# Interface mutations in a nanobody against a Chloroflexota oxidase-domain protein

The starting design is a 118-residue nanobody modelled against the loop-rich surface of a pyridoxamine 5'-phosphate oxidase N-terminal domain-containing protein from a Chloroflexota bacterium. All structures and outcomes here are computed predictions, untested by experiment.

Target: MGEGRGLVHARLSPKEKRYLDRVRVCRIGTADRRGRPHVAPLCHAFDARSRTAYVATDGRTARNLRRRRTATLECDDYFEDWGRLRGIVAEVRARIVRRGPELDRAVQLLKKKFKQYRDYEFDDAIALRIKRVTSWGL

Starting design: EVQLVESGGGVVQPGGSLRLSCAASGFTGKIVPMYWYRQAAGIERELIATITPSGGANYVDSVKGRFTISRDNSENTMYLQMNSLRAEDTGLYYCARPQIELPGLLYWGQGTLVTVSS

In silico complex, binder last:
């Protein structure tokens, strides 16, 4: 990443939005209160209108995000032809979403993208608002 | 941190009954489907029963009518009542729970041994 932070309102390109919508499994990097890193895979559903990735988590990732809301989301695809490599790294800000229309929307998006969530009950979800991105090969 | 602990296994005669328990801890209170698997010697683990958050149950044919899965969400505990046990039910019984972050990946308990022998 360059020195000096980029503008926090940087817009996602149409290609970046499509990739975030299509990609199935990403990794999220979080830290505990001492800064110890934790990386875990996750499934997200992307809402392009709000630039938000919705996720469910209930282990160490959830504990870390309750204490430190800044995280990194990384998504990529591997191909043996390296000219096809593609991915995205996003700095995100986490917010807990509880009861109400936003939770209903998040759950709807997650269940639409992943049939495996069909039988789950979600008391909350995490909204990962995308702040800045770097992408390649999209 | 997250943990699933089975209990209630033991040795029982054919036709007997056992009740297995699975205590879940370290999760943030989400209610998800839970599963019982079993593994006989030399065989891959077999899913035998599922239960939804609301208590809806499904079974494989080999245990249907003999086994009952249930859950107590206030205690974060799942149960398997096993009746009319047969020698073929001998094996390690595991409880499992999805990793909510990535559906299809599971957390597993260590297993509890059920031996059905005369």
């Amino acid at each position: 990443m360059g020195e000096g932070r980029g503008l926090v309102h940087a817009r996602l390109s149409p290609k970046e939005k499509r990739y975030l919508d299509r990609v199935r499994v990403c990794r999220i990097g979080t830290a505990d209160r001492r800064g110890r890193p934790h990386v875990a895979p996750l499934c997200h559903a992307f809402d392009a209108r709000s630039r938000t990735a919705y996720v469910a988590t209930d282990g160490r990732t959830a504990r870390n995000l309750r204490r430190r809301r800044t995280a990194t989301l990384e998504c990529d695809d591997y191909f043996e032809d390296w000219g096809r490599l593609r991915g995205i790294v996003a700095e995100v800000r986490a917010r807990i979403v509880r009861r109400g229309p936003e939770l209903d929307r998040a759950v709807q998006l997650l269940k639409k993208k992943f049939k495996q969530y069909r039988d789950y009950e979600f008391d909350d979800a995490i909204a990962l608002r995308i702040k800045r991105v770097t992408s390649w090969g999209l | 941190e997250v943990q699933l602990v089975e209990s209630g296994g033991g040795v029982v005669q054919p036709g007997g009954s056992l009740r297995l328990s699975c205590a879940a801890s370290g999760f943030t209170g989400k209610i998800v489907p839970m599963y019982w698997y079993r593994q006989a010697a030399g065989i891959e683990r077999e899913l035998i029963a599922t239960i939804t958050p609301s208590g809806g149950a499904n079974y494989v044919d080999s245990v249907k009518g003999r086994f009952t899965i249930s859950r107590d969400n206030s205690e974060n505990t799942m149960y398997l009542q096993m009746n009319s046990l047969r020698a073929e039910d001998t094996g390690l019984y595991y409880c499992a729970r999805p990793q909510i972050e990535l559906p299809g990946l599971l957390y597993w308990g260590q297993g509890t041994l059920v031996t059905v022998s005369s």

Numbering is sequential along each chain and follows no antibody scheme. The binder's CDR1 and CDR2 lie along target residues Asp119 to Asp124, while CDR3 reaches target Pro41 to Cys43 and Ala56 to Asp58. Every mutation is in the binder. Each variant is compared with the reference, the best design up to that point.

## Lysine in place of Gly26, isoleucine in place of Pro33, valine in place of Thr52

Gly26 grazes target Asp58, while Pro33 and Thr52 rest on target Tyr120 and Asp119. Predicted affinity is essentially unchanged, and the start remains the reference. Ile33 and Val52 keep the same partners, suggesting some tolerance, and Lys26 finds no lasting contact.

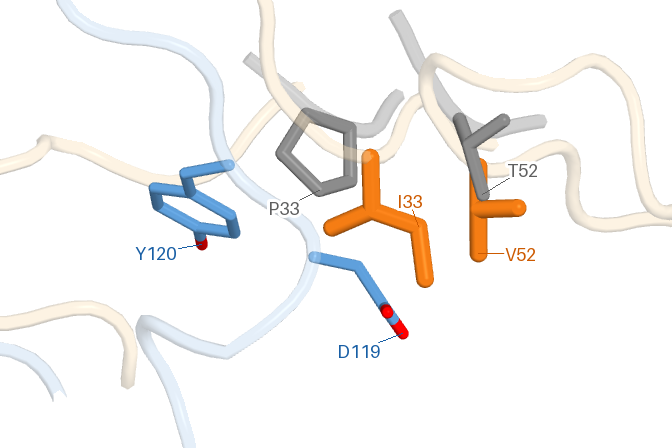
Isoleucine in place of Pro33 and valine in place of Thr52 near target Asp119 and Tyr120, with old side chains gray, new ones orange and target residues blue. In every panel, a dashed line is a polar contact in that particular model; some don't hold up in repeat predictions, and the text doesn't count them.

## Lysine in place of Arg97, phenylalanine in place of Glu101, valine in place of Leu102

Arg97 forms a salt bridge with target Asp58, Glu101 meets target Leu42, Cys43 and Thr57, and Leu102 covers target Val25 and Pro41. The predicted effect is negative. The variant cannot be placed reliably, so its contacts offer no explanation.

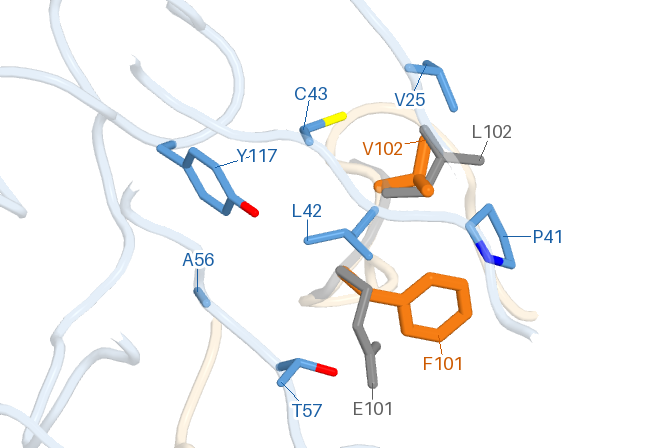
Phenylalanine in place of Glu101 and valine in place of Leu102, near target Val25, Pro41 and Leu42.

## Alanine in place of Glu101

Glu101 hydrogen-bonds to target Thr57 but brings its negative charge near target Asp58. Predicted affinity is higher, and this variant becomes the reference. Ala101 still fits against target Leu42 and Thr57 and keeps the backbone hydrogen bond with Cys43. Relief of charge repulsion probably outweighs the lost contacts, which include the binder's Arg97 salt bridge.

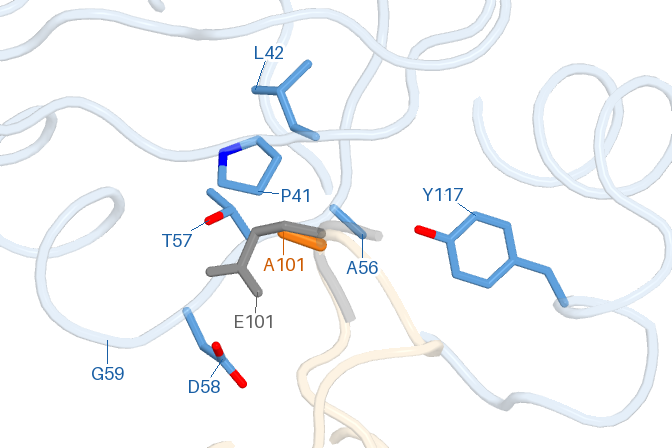
Alanine in place of Glu101, near target Leu42, Thr57 and Asp58.

## Alanine in place of Lys30

In the reference, Lys30 of CDR1 forms salt bridges with target Asp123 and Asp124. The variant is more likely to bind, by the model, and is carried forward. Ala30 lies against target Phe122, and binder Arg97 regains target Asp58. Exposed salt bridges often contribute little, so a compact nonpolar contact may be worth more.

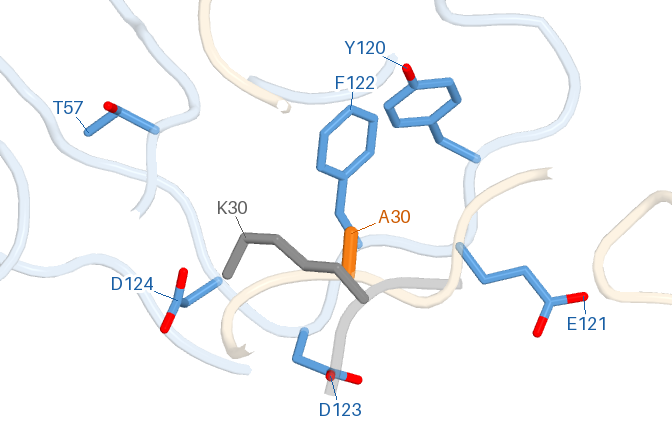
Alanine in place of Lys30, near target Phe122, Asp123 and Asp124.

## Isoleucine in place of Pro98

Pro98 of CDR3 rests on target Tyr120. Predicted affinity is much lower. Ile98 still touches that ring, but binder Pro103 no longer does, suggesting that the branched side chain disturbs the loop's fit.

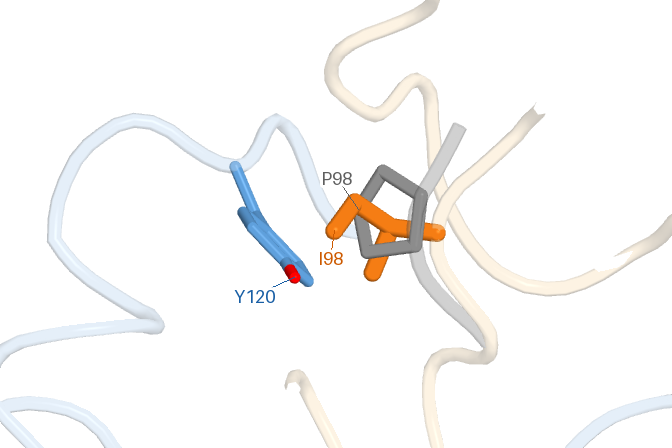
Isoleucine in place of Pro98, beside target Tyr120.

## Proline in place of Ile100

Ile100 lies across target Ala56, Thr57 and Asp58, with its backbone bonded to Tyr117. The mutation has a negative predicted effect. Pro100 keeps that bond but leaves target Thr57, and the binder's Arg97 salt bridge disappears. The short ring may cover this patch less well, despite a new backbone bond between binder Ala101 and target Ala56.

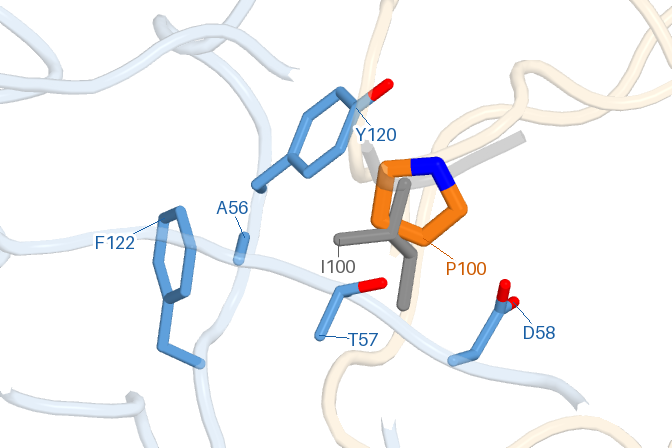
Proline in place of Ile100, near target Ala56, Thr57 and Asp58.

## Glutamine in place of Pro53

Pro53 of CDR2 sits against target Asp119 and Glu121. By the model, this variant is less likely to bind. Gln53 keeps both partners and adds target Tyr120, so contacts do not explain the decline. Proline's rigidity may matter.

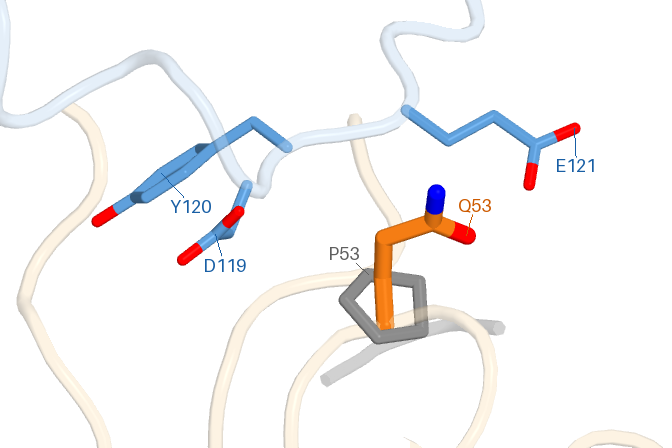
Glutamine in place of Pro53, near target Asp119, Tyr120 and Glu121.

## Serine in place of Ala30, valine in place of Ile100, serine in place of Ala101

Ala30 touches target Phe122, Ile100 spans target Ala56 to Asp58, and Ala101 meets target Leu42, Cys43 and Thr57. The predicted effect is neutral, and the reference stands. Ser30 makes only glancing contact, but Val100 and Ser101 retain their partners, plausibly because the size changes are modest.

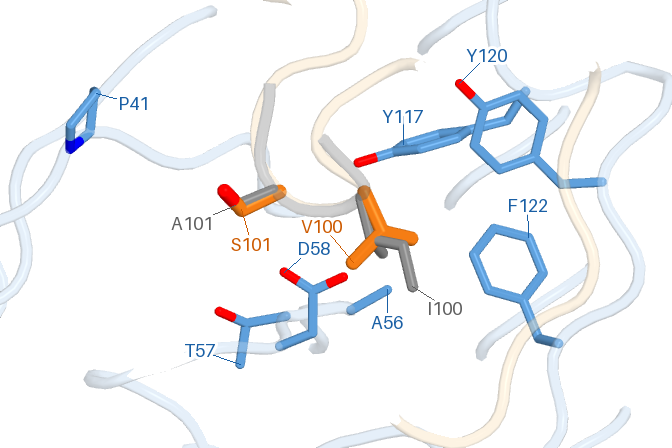
Valine in place of Ile100 and serine in place of Ala101, near target Ala56, Thr57 and Tyr120.

## Threonine in place of Val32, serine in place of Pro98, arginine in place of Gln99

Val32 and Pro98 lean on target Tyr120, which Gln99 only brushes. The predicted effect is positive, and all three mutations enter the reference. Thr32 and Ser98 stay against the tyrosine, the Arg99 backbone hydrogen-bonds to it, and binder Pro103 gains target Cys43, although binder Arg97 and Tyr107 release target Asp58. A better fit around the tyrosine is plausible, but no single mutation can be credited.

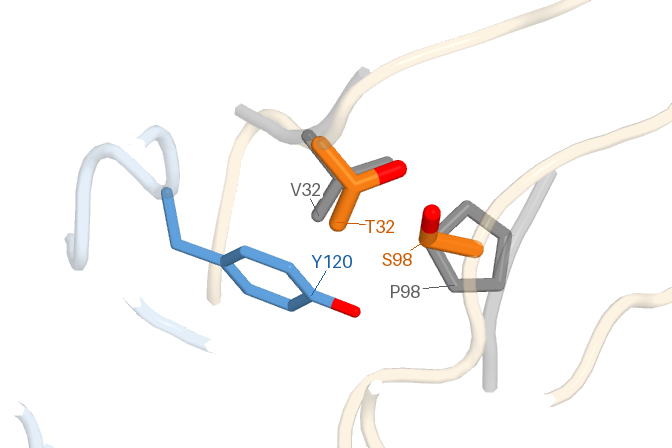
Threonine in place of Val32 and serine in place of Pro98, beside target Tyr120.

## Isoleucine in place of Ser98

Ser98 adjoins target Tyr120. The variant is far less likely to bind, by the model. Ile98 keeps that contact, but binder Thr52 and Pro103 lose target Asp119 and Cys43, respectively. Isoleucine again seems too bulky here, even though bonds to target Asp58 return.

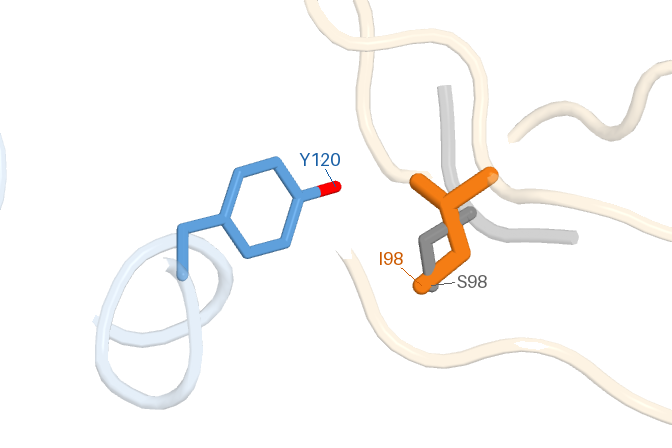
Isoleucine in place of Ser98, beside target Tyr120.

## Asparagine in place of Ile31, glutamine in place of Ile100, leucine in place of Ala101

Ile31 pairs backbones with target Glu121, Ile100 covers target Ala56 to Asp58, and Ala101 meets target Leu42, Cys43 and Thr57. Predicted affinity is far lower. Asn31 keeps the pairing, Gln100 adds hydrogen bonds, and Leu101 shifts from target Leu42 to Pro41. Crowding by leucine or the cost of burying a polar amide could be responsible.

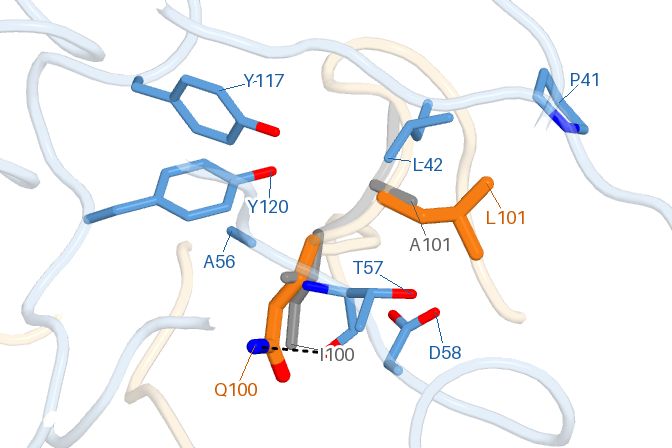
Glutamine in place of Ile100 and leucine in place of Ala101, near target Pro41, Leu42 and Thr57.

## Arginine in place of Ile31, alanine in place of Pro33, proline in place of Ile100

The original residues contact target Glu121, Tyr120 and Ala56 to Asp58, respectively. Together the mutations have a strongly negative predicted effect. Arg31 adds salt bridges to target Glu121 and Asp123, but Ala33 loses steady contact and CDR2 leaves target Asp119. These losses may compound the cost of Pro100, already unfavorable alone.

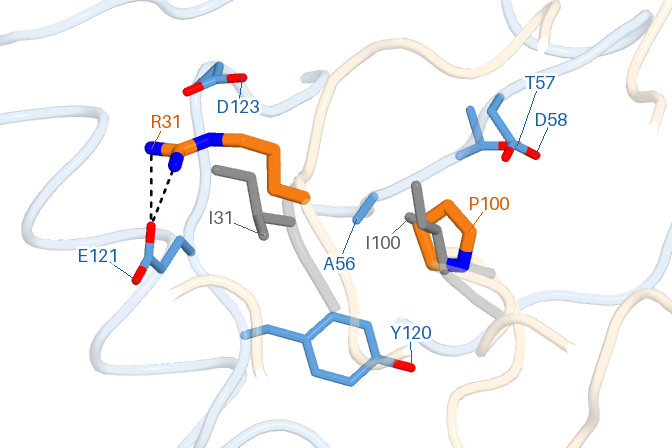
Proline in place of Ile100 and arginine in place of Ile31, near target Thr57, Glu121 and Asp123.

## Arginine in place of Pro53, leucine in place of Arg99, methionine in place of Leu102

Pro53 touches target Asp119 and Glu121, Arg99 bonds to target Tyr120, and Leu102 covers target Val25 and Pro41. Binding is less likely, by the model. Arg53 forms salt bridges with target Glu121 and Asp123, and Met102 adds target Leu42. However, Leu99 hardly reaches the tyrosine and CDR1 loses its backbone pairing with target Glu121 and Asp123, which may outweigh the gains.

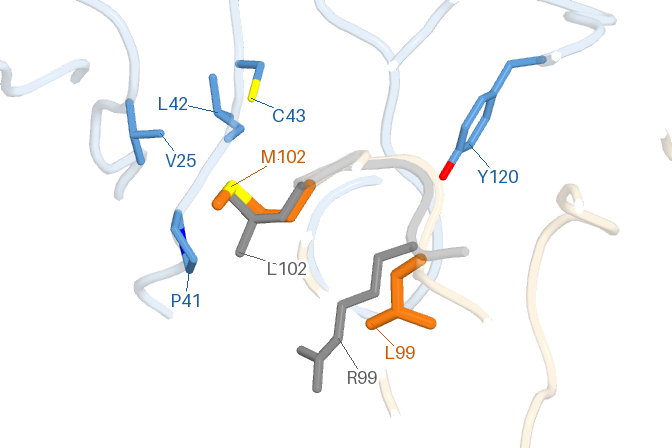
Methionine in place of Leu102 and leucine in place of Arg99, near target Val25, Pro41 and Tyr120.

## Alanine in place of Pro103

Pro103 of CDR3 nestles among target Cys43, Gln116, Tyr117 and Tyr120. Alanine gives lower predicted affinity. It reaches only target Gln116 and Tyr117, probably leaving part of the site unfilled.

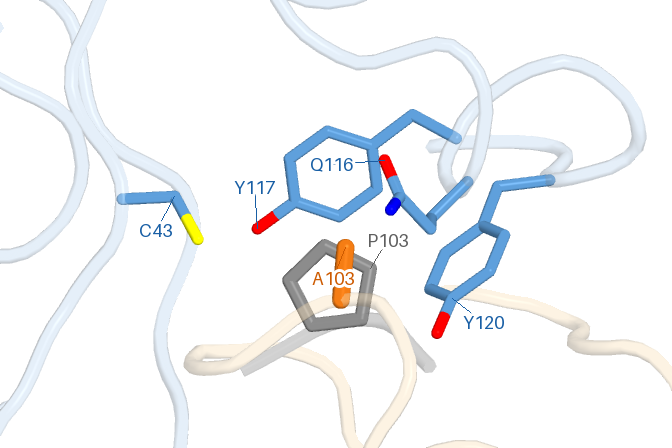
Alanine in place of Pro103, near target Cys43, Gln116, Tyr117 and Tyr120.

## Serine in place of Thr52, proline in place of Arg99, serine in place of Ala101

Thr52 touches target Asp119, Arg99 bonds to target Tyr120, and Ala101 meets target Leu42, Cys43 and Thr57. The predicted effect is large and negative. Pro99 preserves the backbone bond, but Ser52 disengages, Ser101 loses target Leu42 and binder Ser98 leaves the tyrosine. Because Ser101 is tolerated in another combination, the other mutations seem likelier causes.

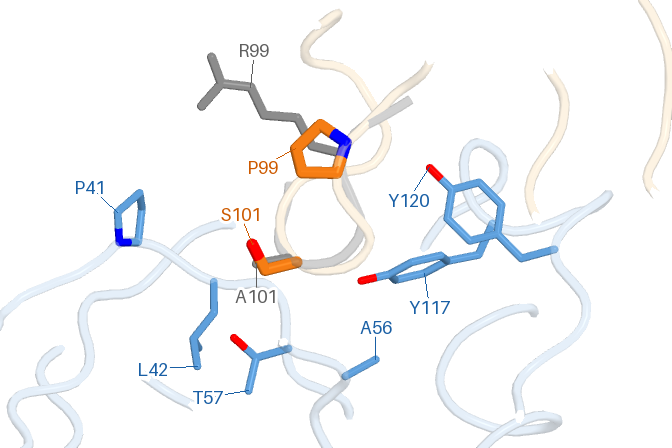
Serine in place of Ala101 and proline in place of Arg99, near target Leu42, Thr57 and Tyr120.

## Arginine in place of Ile31, alanine in place of Pro53, valine in place of Ile100

Ile31 pairs with target Glu121, Pro53 touches target Asp119 and Glu121, and Ile100 spans target Ala56 to Asp58. Predicted affinity is lower. Arg31 gains salt bridges to target Glu121 and Asp123, and Val100 keeps its partners, but Ala53 loses target Asp119. Removal of the proline is a plausible cause.

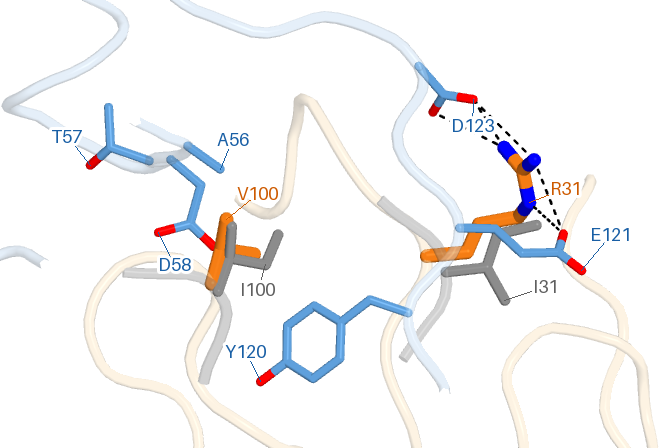
Valine in place of Ile100 and arginine in place of Ile31, near target Thr57, Glu121 and Asp123.

## Lysine in place of Pro53

Pro53 lies against the acidic target residues Asp119 and Glu121. The predicted effect is negative. Lys53 touches both, along with target Tyr120, without forming a salt bridge. As with glutamine, lost rigidity may matter more than added contact.

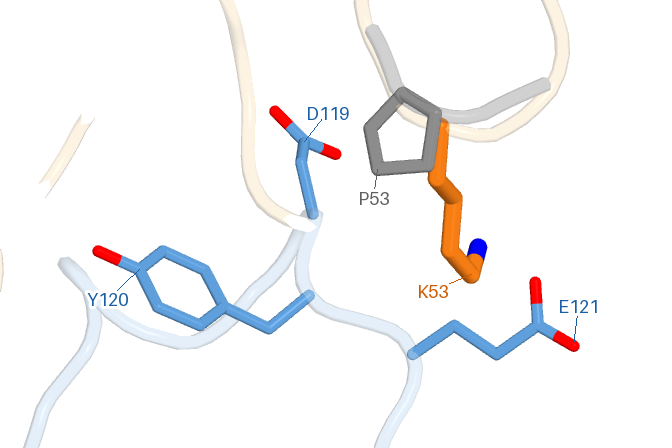
Lysine in place of Pro53, near target Asp119, Tyr120 and Glu121.

## The resulting design and what the target favors

The best design carries alanine in place of Lys30 and Glu101, threonine in place of Val32, serine in place of Pro98 and arginine in place of Gln99. Its interface is modelled with confidence, and its predicted affinity is far higher than that of the start.

Final design: EVQLVESGGGVVQPGGSLRLSCAASGFTGAITPMYWYRQAAGIERELIATITPSGGANYVDSVKGRFTISRDNSENTMYLQMNSLRAEDTGLYYCARSRIALPGLLYWGQGTLVTVSS

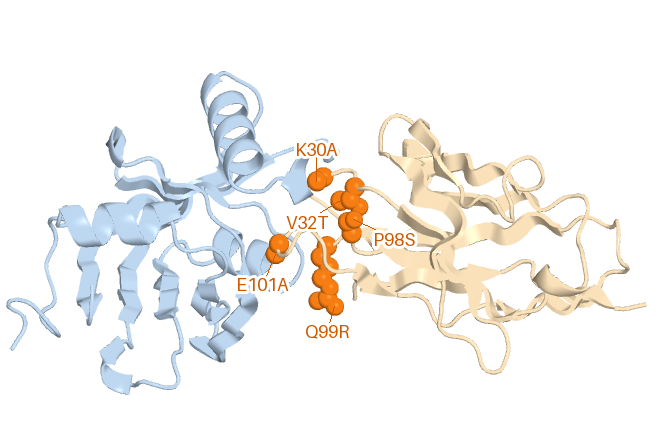
The final complex, with the target pale blue, the binder pale orange and side chains that differ from the start as orange spheres.

The predictions favor a binder that surrounds target Tyr120, using positions 32, 33, 98, 99 and 103, and pairs its backbone with target Asp123, Glu121 and Cys43 through positions 29, 31 and 101. They prefer small side chains at binder positions 30, 98 and 101, aliphatic ones at 100 and 102, and proline at 53 and 103. Thr32, Ser98 and Arg99 are supported only as a group.

They disfavor an acid at binder position 101 beside target Asp58, isoleucine at 98 and proline at 100. Bulky residues at 101 also fare poorly, though only tested in combinations. Although the site is acidic, variants with added positive charge at 31 or 53 all rank lower, so close fit appears to count for more than extra salt bridges.